The site on this target poses a mixed problem. A greasy patch, where strands and loops meet, wants to be covered by side chains that shun water. Beside it runs a helix studded with acidic groups, which want positive charge. How does one small helical protein satisfy both at once?

The target is bacterial 5-formyltetrahydrofolate cyclo-ligase, an enzyme of folate metabolism. The binder is a 66-residue miniprotein. Every structure here is computed, and every effect on binding is a model's reasonable guess, not something measured at the bench.

Target sequence: MTKAEIRRRLLAAREQLSPTERQEYSLAIAEHLWAQPEYLMARALHVYLPIRGEVDTQPIIERAWSEGKSVFVPVVTHDASELAHAVMTADSQLDEGPYGIPAPADAVLLGTAELDGYSPLVLVPLVAFDRMLYRVGYGKGYYDRFLSSVPFVRFGLAYAMQFVEEIPREEHDQQLDAVITELGVVRR
Starting binder sequence: SPAEIYSKSIEKLEEKLKNGTFTEEDNKLFIEMMFAGMAKFSGDSKLEKQFKKLIRAYIKYIRKKR

The two are predicted to dock like this:
């Protein structure tokens, strides 16, 4: 199967999860993440704000704040091919950004180089993943470009049903260090 | 049939989850079978219902273990 075929099939299947299932699985994913040494050692997270049935990161963000971890979120702009980043706090208000992706209102945008001193654990959204920890995203290449430019630990957050046997590999595709599912952690 | 064999193997592991005899070896087998089964039997509504029931049971098991 091509990446486009995988994307179409897995997005359709993900839409069939009920709101209750999404909430229950997302909390289980968070619980698995909280037990990982990379999470426990991290002083900062880089974490997406979920859209359209992605794994819910709200419990992860709230706990990170309660533990004193800094939280960075990706910010997409209409004219940029690369992600920007913003600090998010409990007082942040969210506006709808490009492609329906939420972002903190009035945030100071950071470039990727400004994250170096924080070395955040990066939580990566995905549509599909395989046992070699390659992923299919939405097809814009934002995370592959971001991850190629930094040495940060990168964990995918996924429902177990997003697993596929093999993802077609392209030269610039970035591997994840782990994928966290409701069934547990998948490592290489 | 392959679906019947798979379903019976999963039923054995579900019983172990519920009666407290589920081991680390069972856990490795369970995880491998669940990923393979969800990929192989995608679209089978009866097996999908079974998968969801097992996922819920497994989540409860892991929470008790922690």

On the target, the greasy patch includes Ala160, Met161, Phe163, Leu183 and Val186, and the acidic helix offers Glu21, Glu24 and Glu31. In the starting model, the binder's helix 2 covers the patch with Ile31, Met34, Phe35 and Met38. Its helix 3 brings Lys52, Arg56 and Arg63 to the three glutamates, with Ile55, Tyr58 and Ile59 between them. This starting binder is the first reference, and each candidate is compared with the best design so far.

Problem: The first candidate carries F35N, in the middle of helix 2, and R66Q, at the tail of the chain. Describe the predicted binding consequence of this double replacement.

Solution: Decline, and a large one; the starting binder remains the reference. Phe35 had been buried against the target's Ala160, Phe163, Thr181 and Val186, while Arg66 only grazed Glu31 and His32. The model no longer places the candidate reliably, so its new contacts cannot be read. A likely reason is that polar Asn35 suits a greasy pocket poorly, though the pair cannot be separated.

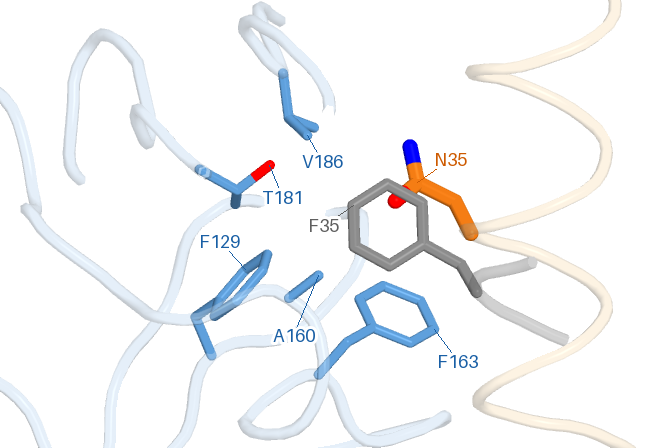
F35N on the binder, with the old side chain in gray, the new one in orange, and the target's Phe129, Ala160, Phe163, Thr181 and Val186 in blue. Dashes in these pictures mark polar contacts in a single prediction; only those that persist from model to model count as bonds in the text.

Problem: The next candidate carries A36Y, the neighboring position on helix 2. Is it predicted to strengthen or weaken binding?

Solution: Predicted to strengthen it, so the binder with Tyr36 becomes the reference. Ala36 had no steady partner on the target. Tyr36 lies against the target's Phe163 and Glu165, and elsewhere the binder's Phe30 now meets Leu183 and Arg66 forms a salt bridge with Glu31. Presumably the large aromatic ring covers surface that a methyl group could not reach.

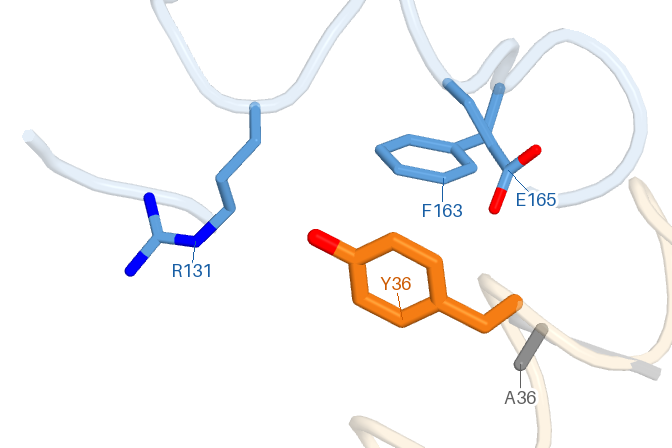
A36Y on the binder, beside the target's Arg131, Phe163 and Glu165.

Problem: Now take R63N, on helix 3. What is it likely to do to binding?

Solution: Likely diminish it; the reference keeps Arg63. That arginine had formed a salt bridge with the target's Glu31, and Asn63 finds no steady partner at all. The simplest inference is a lost charge pair: asparagine is neutral and cannot replace it.

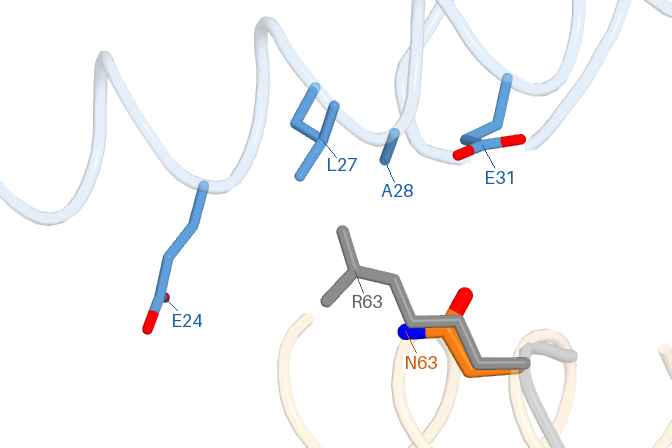
R63N on the binder, near the target's Glu24, Leu27, Ala28 and Glu31.

Problem: A candidate combines K52Y, at the start of helix 3's contact face, with R66H at the tail. What verdict describes its predicted effect?

Solution: Decline, again a large one, and the reference stands. Lys52 had paired with the target's Glu21, and Arg66 with Glu31. The candidate has no trustworthy pose, so what Tyr52 and His66 touch is unknown. Both replacements reduce positive charge opposite acidic residues, which probably hurts, but neither can be blamed alone.

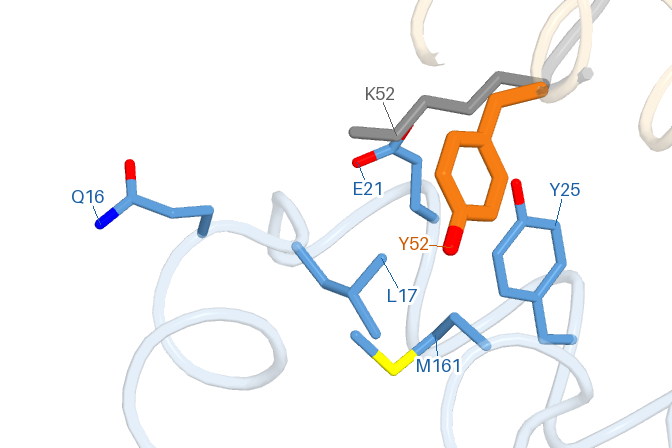
K52Y on the binder, with the target's Gln16, Leu17, Glu21, Tyr25 and Met161.

Problem: Two replacements on helix 2 come together, F30L and A39Y. Is binding predicted to strengthen or weaken?

Solution: Predicted to strengthen, and the binder with Leu30 and Tyr39 is the new reference. Leu30 still rests on the target's Leu183, as Phe30 did. Ala39 had brushed Phe163, and Tyr39 makes only light contact with Glu165. The larger change is a shift of the whole pose: the side chain of Asn27 now hydrogen-bonds to the backbone of Leu183, Ile31 reaches Gly184 and Met34 reaches Ala160. In exchange, Phe35 leaves Ala160 and Thr181, and Tyr36 leaves Phe163. The gain may come from this resettling; which replacement causes it is not shown.

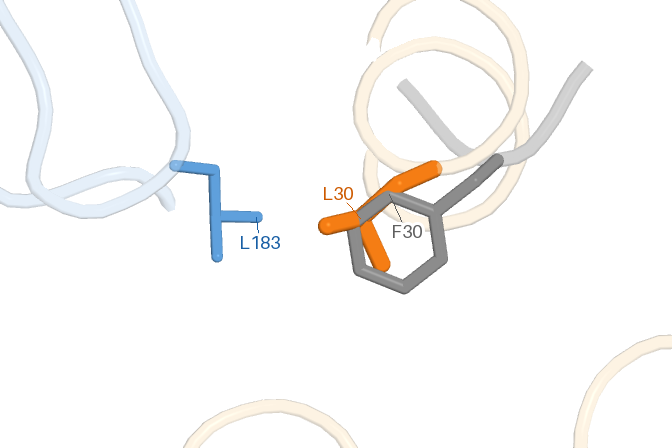
F30L on the binder, against the target's Leu183.

Problem: Three replacements on helix 2 arrive at once: I31S, E32Y and M34L. What are they likely to do to binding?

Solution: Likely diminish it greatly; the reference is unchanged. Ile31 had covered the target's Leu183 and Gly184, Glu32 had formed a salt bridge with Arg131, and Met34 had touched Ala160, Met161 and Leu183. None of the new contacts can be trusted, because the pose itself is uncertain. Losing a greasy side chain at 31 and a negative charge at 32 are both plausible causes, and the trio does not tell them apart.

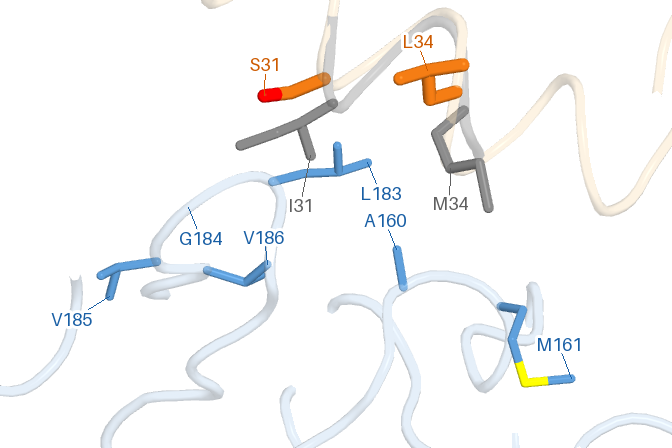
M34L and I31S on the binder, with the target's Ala160, Met161, Leu183, Gly184, Val185 and Val186.

Problem: A single replacement, I55N, falls on helix 3. Describe its predicted binding consequence.

Solution: Decline, by a wide margin, so Ile55 stays in the reference. It had sat against the target's Tyr25 and Leu183, linking the acidic helix to the greasy patch. With Asn55 the model finds no dependable arrangement. A polar amide is probably a poor substitute for a hydrocarbon side chain between these two partners.

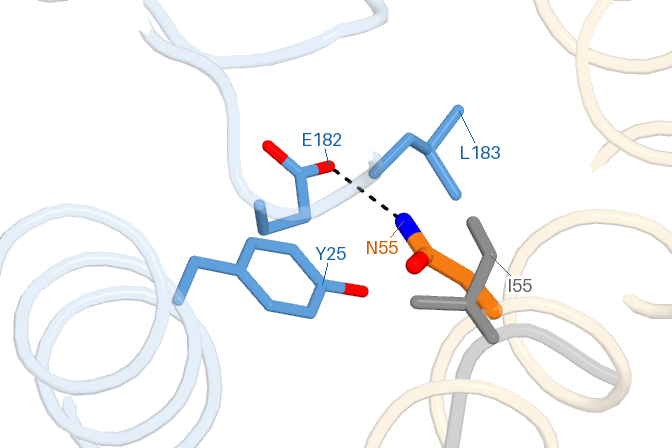
I55N on the binder, near the target's Tyr25, Glu182 and Leu183.

Problem: Consider Y58F, also on helix 3, which removes a single hydroxyl group. Is it predicted to strengthen or weaken binding?

Solution: Predicted to weaken it, and severely; the reference keeps Tyr58. The tyrosine's side chain had hydrogen-bonded to the target's His32 and to the backbone of Leu183 while resting on both residues. Phe58 keeps only the contact with Leu183. Ile62 also lets go of Ala28 and His32. Arg63 regains a salt bridge with Glu31 and is no longer crowded by the like charge of Arg66, yet this does not compensate. The missing hydroxyl, and the hydrogen bonds it allowed, is the likeliest reason.

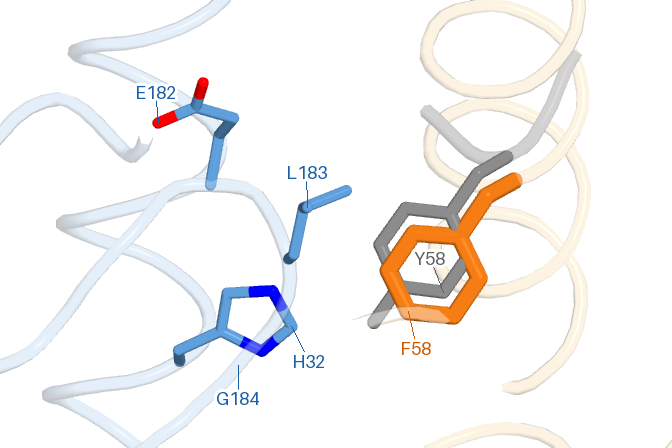
Y58F on the binder, with the target's His32, Glu182, Leu183 and Gly184.

Problem: Further along helix 3 comes I62Y. What is it likely to do to binding?

Solution: Likely diminish it, so the reference remains. Ile62 had touched the target's Ala28 and His32; Tyr62 touches Glu31 and His32. Met38, Ile59 and Arg63 gain contacts with Ala160, Glu24 and Glu31 respectively. Helix 2 pays for them, as Asn27 loses its hydrogen bond to the backbone of Leu183 and Ile31 leaves both Leu183 and Gly184. Perhaps the bulkier ring disturbs how the binder settles.

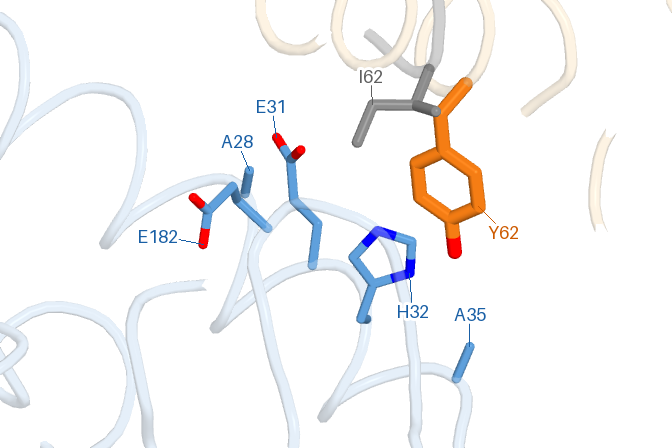
I62Y on the binder, near the target's Ala28, Glu31, His32, Ala35 and Glu182.

Problem: One candidate pairs M34F on helix 2 with I59K on helix 3. What verdict describes the predicted result?

Solution: Decline, and a large one; the reference holds. Met34 had met the target's Ala160, Met161 and Leu183, while Ile59 had met Tyr25 and Ala28. No reliable pose shows what replaces those contacts. Placing a charged lysine where a greasy side chain had sat is a plausible cause, but Phe34 changes at the same time and may share the blame.

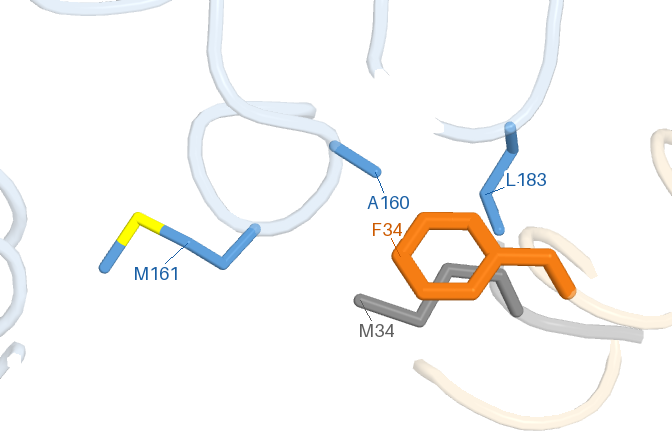
M34F on the binder, against the target's Ala160, Met161 and Leu183.

Problem: K52D stands alone on helix 3, turning a positive charge into a negative one. Is binding predicted to strengthen or weaken?

Solution: Predicted to weaken greatly, and the reference keeps Lys52. The lysine had formed a salt bridge with the target's Glu21. Asp52 would face that glutamate with a like charge, and the model loses confidence in the pose. Repulsion in place of attraction is the natural inference.

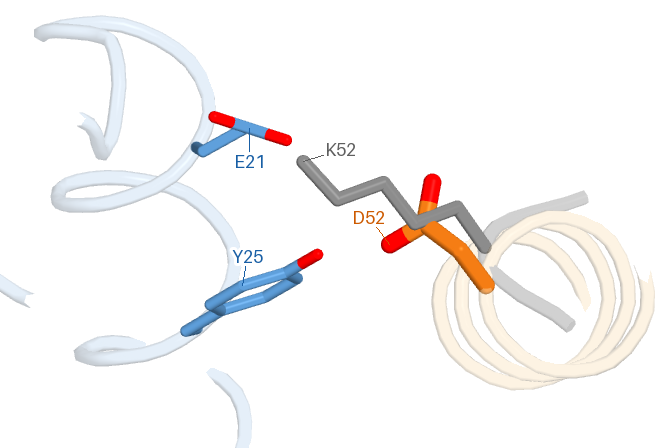
K52D on the binder, facing the target's Glu21 and Tyr25.

Problem: Back on helix 2, F35L exchanges an aromatic ring for a smaller greasy side chain. What is it likely to do to binding?

Solution: Likely enhance it, and the binder with Leu35 becomes the reference. Phe35 had touched the target's Phe129, Phe163 and Val186; Leu35 touches Ala160 and Phe163. Around it, Tyr36 and Tyr39 both come to rest on Phe163, and Met38 reaches Ala160. There are costs: Asn27 gives up its hydrogen bond to the backbone of Leu183, and Met34 leaves Ala160 and Met161. Perhaps the smaller side chain stays greasy enough for the pocket while making room for its neighbors.

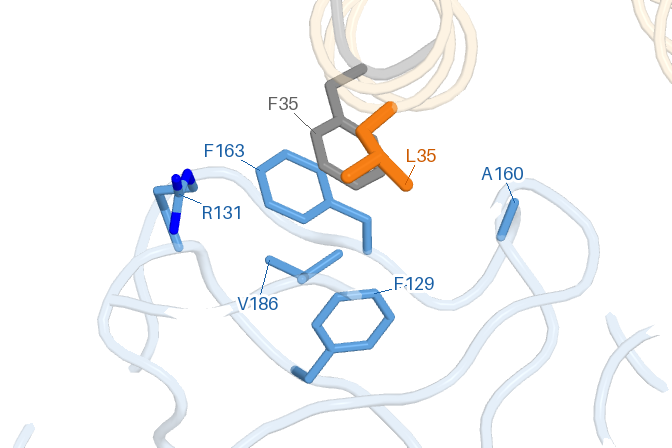
F35L on the binder, with the target's Phe129, Arg131, Ala160, Phe163 and Val186.

Problem: Three replacements come together: E11K on helix 1, with N27H and L30F on helix 2. Describe the predicted binding consequence.

Solution: Improvement, and the binder with Lys11, His27 and Phe30 is the new reference. Position 11 has no steady contact with the target before or after. Asn27 had none either, but the side chain of His27 hydrogen-bonds to the backbone of Leu183. Phe30 rests on Leu183, as Leu30 did. Leu35 also reaches Leu183, and Tyr58 now both touches and hydrogen-bonds to His32. The new polar contact at 27 may help, but the three replacements are not tested apart.

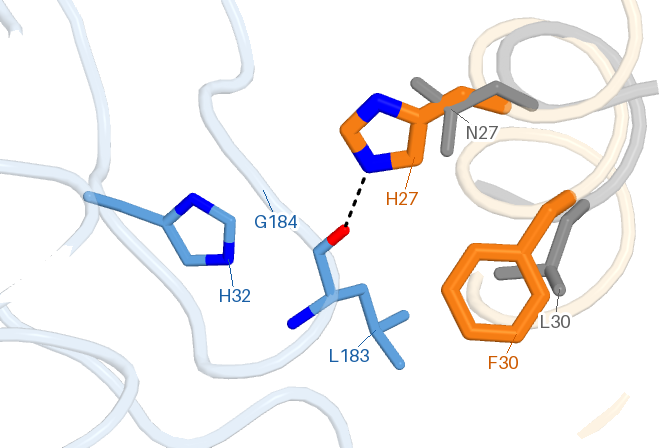
L30F and N27H on the binder, near the target's His32, Leu183 and Gly184.

Problem: Another triple brings E32P on helix 2, with I55T and Y58F on helix 3. Is it predicted to strengthen or weaken binding?

Solution: Predicted to weaken it; the reference is kept. Pro32 touches nothing steadily, whereas Glu32 had a salt bridge with the target's Arg131. Thr55 keeps the contacts with Tyr25 and Leu183. Phe58 still lies on His32 and Leu183 but loses both hydrogen bonds. Leu35 trades Leu183 for Phe129, Ile59 gains Glu24 and Met38 loses Met161. The lost charge pair and hydrogen bonds fit the decline, without showing which matters most.

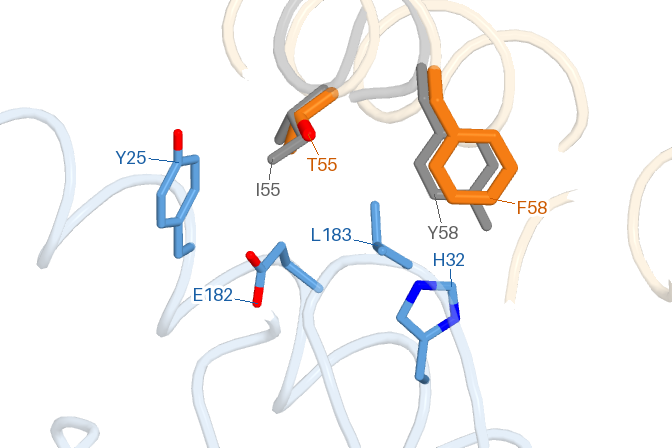
Y58F and I55T on the binder, with the target's Tyr25, His32, Glu182 and Leu183.

Problem: F30P puts a proline into helix 2. What is it likely to do to binding?

Solution: Likely diminish it greatly, so Phe30 stays in the reference. Phe30 had rested on the target's Leu183; Pro30 has no steady contact. Leu35 also leaves Leu183, and Tyr58 loses its hydrogen bonds to His32 and to the backbone of Leu183. Tyr36 gains Glu165, which is little in return. Proline is smaller than phenylalanine and fits poorly within a helix, so both the contact and the helix may suffer.

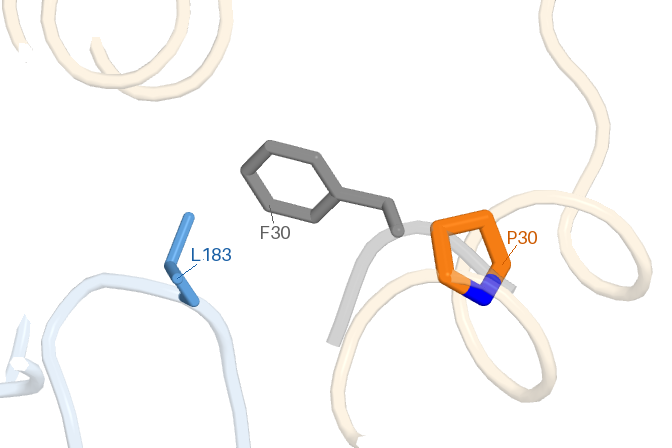
F30P on the binder, beside the target's Leu183.

Problem: Two replacements on helix 3 are paired, K52Y and I59V. What verdict describes their predicted effect?

Solution: Decline, and the reference is unchanged. Lys52 had its salt bridge with the target's Glu21; Tyr52 only skims Leu17, Glu21, Tyr25 and Met161. Val59 keeps Ile59's contacts with Tyr25 and Ala28. Ile62 gains Ala28, while Met34 loses Leu183. The missing charge pair is the more visible loss, though the pairing leaves some doubt.

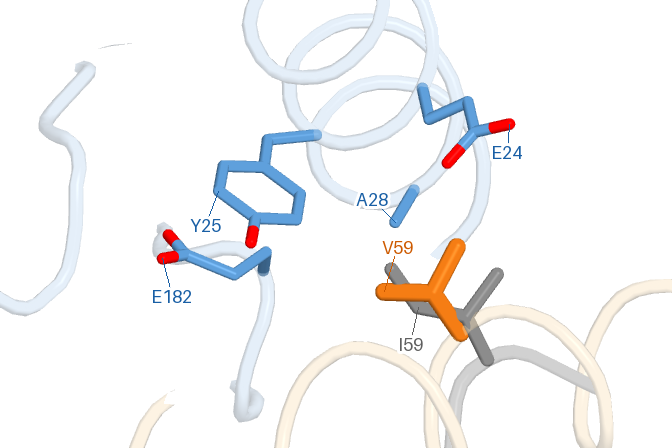
I59V on the binder, with the target's Glu24, Tyr25, Ala28 and Glu182.

Problem: A candidate joins I31Y and Y36Q, both on helix 2. Is binding predicted to strengthen or weaken?

Solution: Predicted to weaken, and by a large margin; the reference stays. At first sight the contacts look generous. Tyr31 keeps the target's Leu183 and Gly184, adds Val186, and its side chain hydrogen-bonds to that residue's backbone. Gln36 hydrogen-bonds to Glu165 but gives up Phe163. Elsewhere Glu32 no longer rests on Arg131, Leu35 leaves Leu183 and Tyr58 loses its hydrogen bond to His32. Swapping an aromatic ring for a polar chain at 36 may contribute, but these contacts do not fully explain so large a drop.

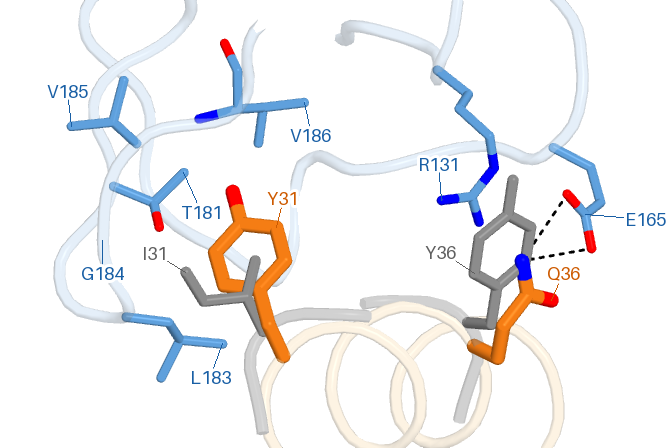
I31Y and Y36Q on the binder, near the target's Arg131, Glu165, Thr181, Leu183, Gly184, Val185 and Val186.

The overall best is therefore the reference that gained Lys11, His27 and Phe30, on top of Leu35, Tyr36 and Tyr39. It is predicted to bind far better than the starting binder.

Final binder sequence: SPAEIYSKSIKKLEEKLKNGTFTEEDHKLFIEMMLYGMYKFSGDSKLEKQFKKLIRAYIKYIRKKR

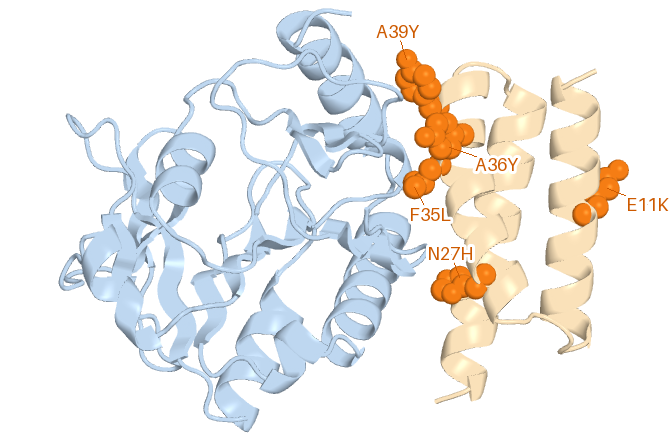
The whole final complex, with the target in pale blue, the binder in pale orange, and the side chains that differ from the start as orange spheres.

What, then, does this target want from a binder? The predictions favor a greasy helix 2 over the patch around Phe163 and Leu183. Position 35 does best with leucine, ahead of phenylalanine. Position 36 gains from tyrosine over alanine. Position 30 accepts phenylalanine or leucine but not proline. Tyrosine at 39 and histidine at 27 belong to improved designs, but each arrived in company, so their own worth is unsettled. Ile31, Glu32 and Met34 make sensible contacts, yet they too were altered only alongside others.

On helix 3, the predictions favor lysine at 52 to answer Glu21, and they clearly disfavor a negative charge there. Position 55 wants a greasy side chain rather than asparagine. Position 58 wants tyrosine with its hydroxyl intact, and isoleucine at 62 is preferred to tyrosine. Arginine at 63 beat asparagine in an early reference; in the final model it is Arg66 that pairs with Glu31, though position 66 was never tested alone. In short, the predictions favor covering the patch with well-fitted greasy side chains, meeting the glutamates with positive charge, and keeping the hydrogen bonds around His32 and Leu183. They advise against polar side chains in the greasy core, lost or reversed charges beside the acidic helix, and proline within helix 2.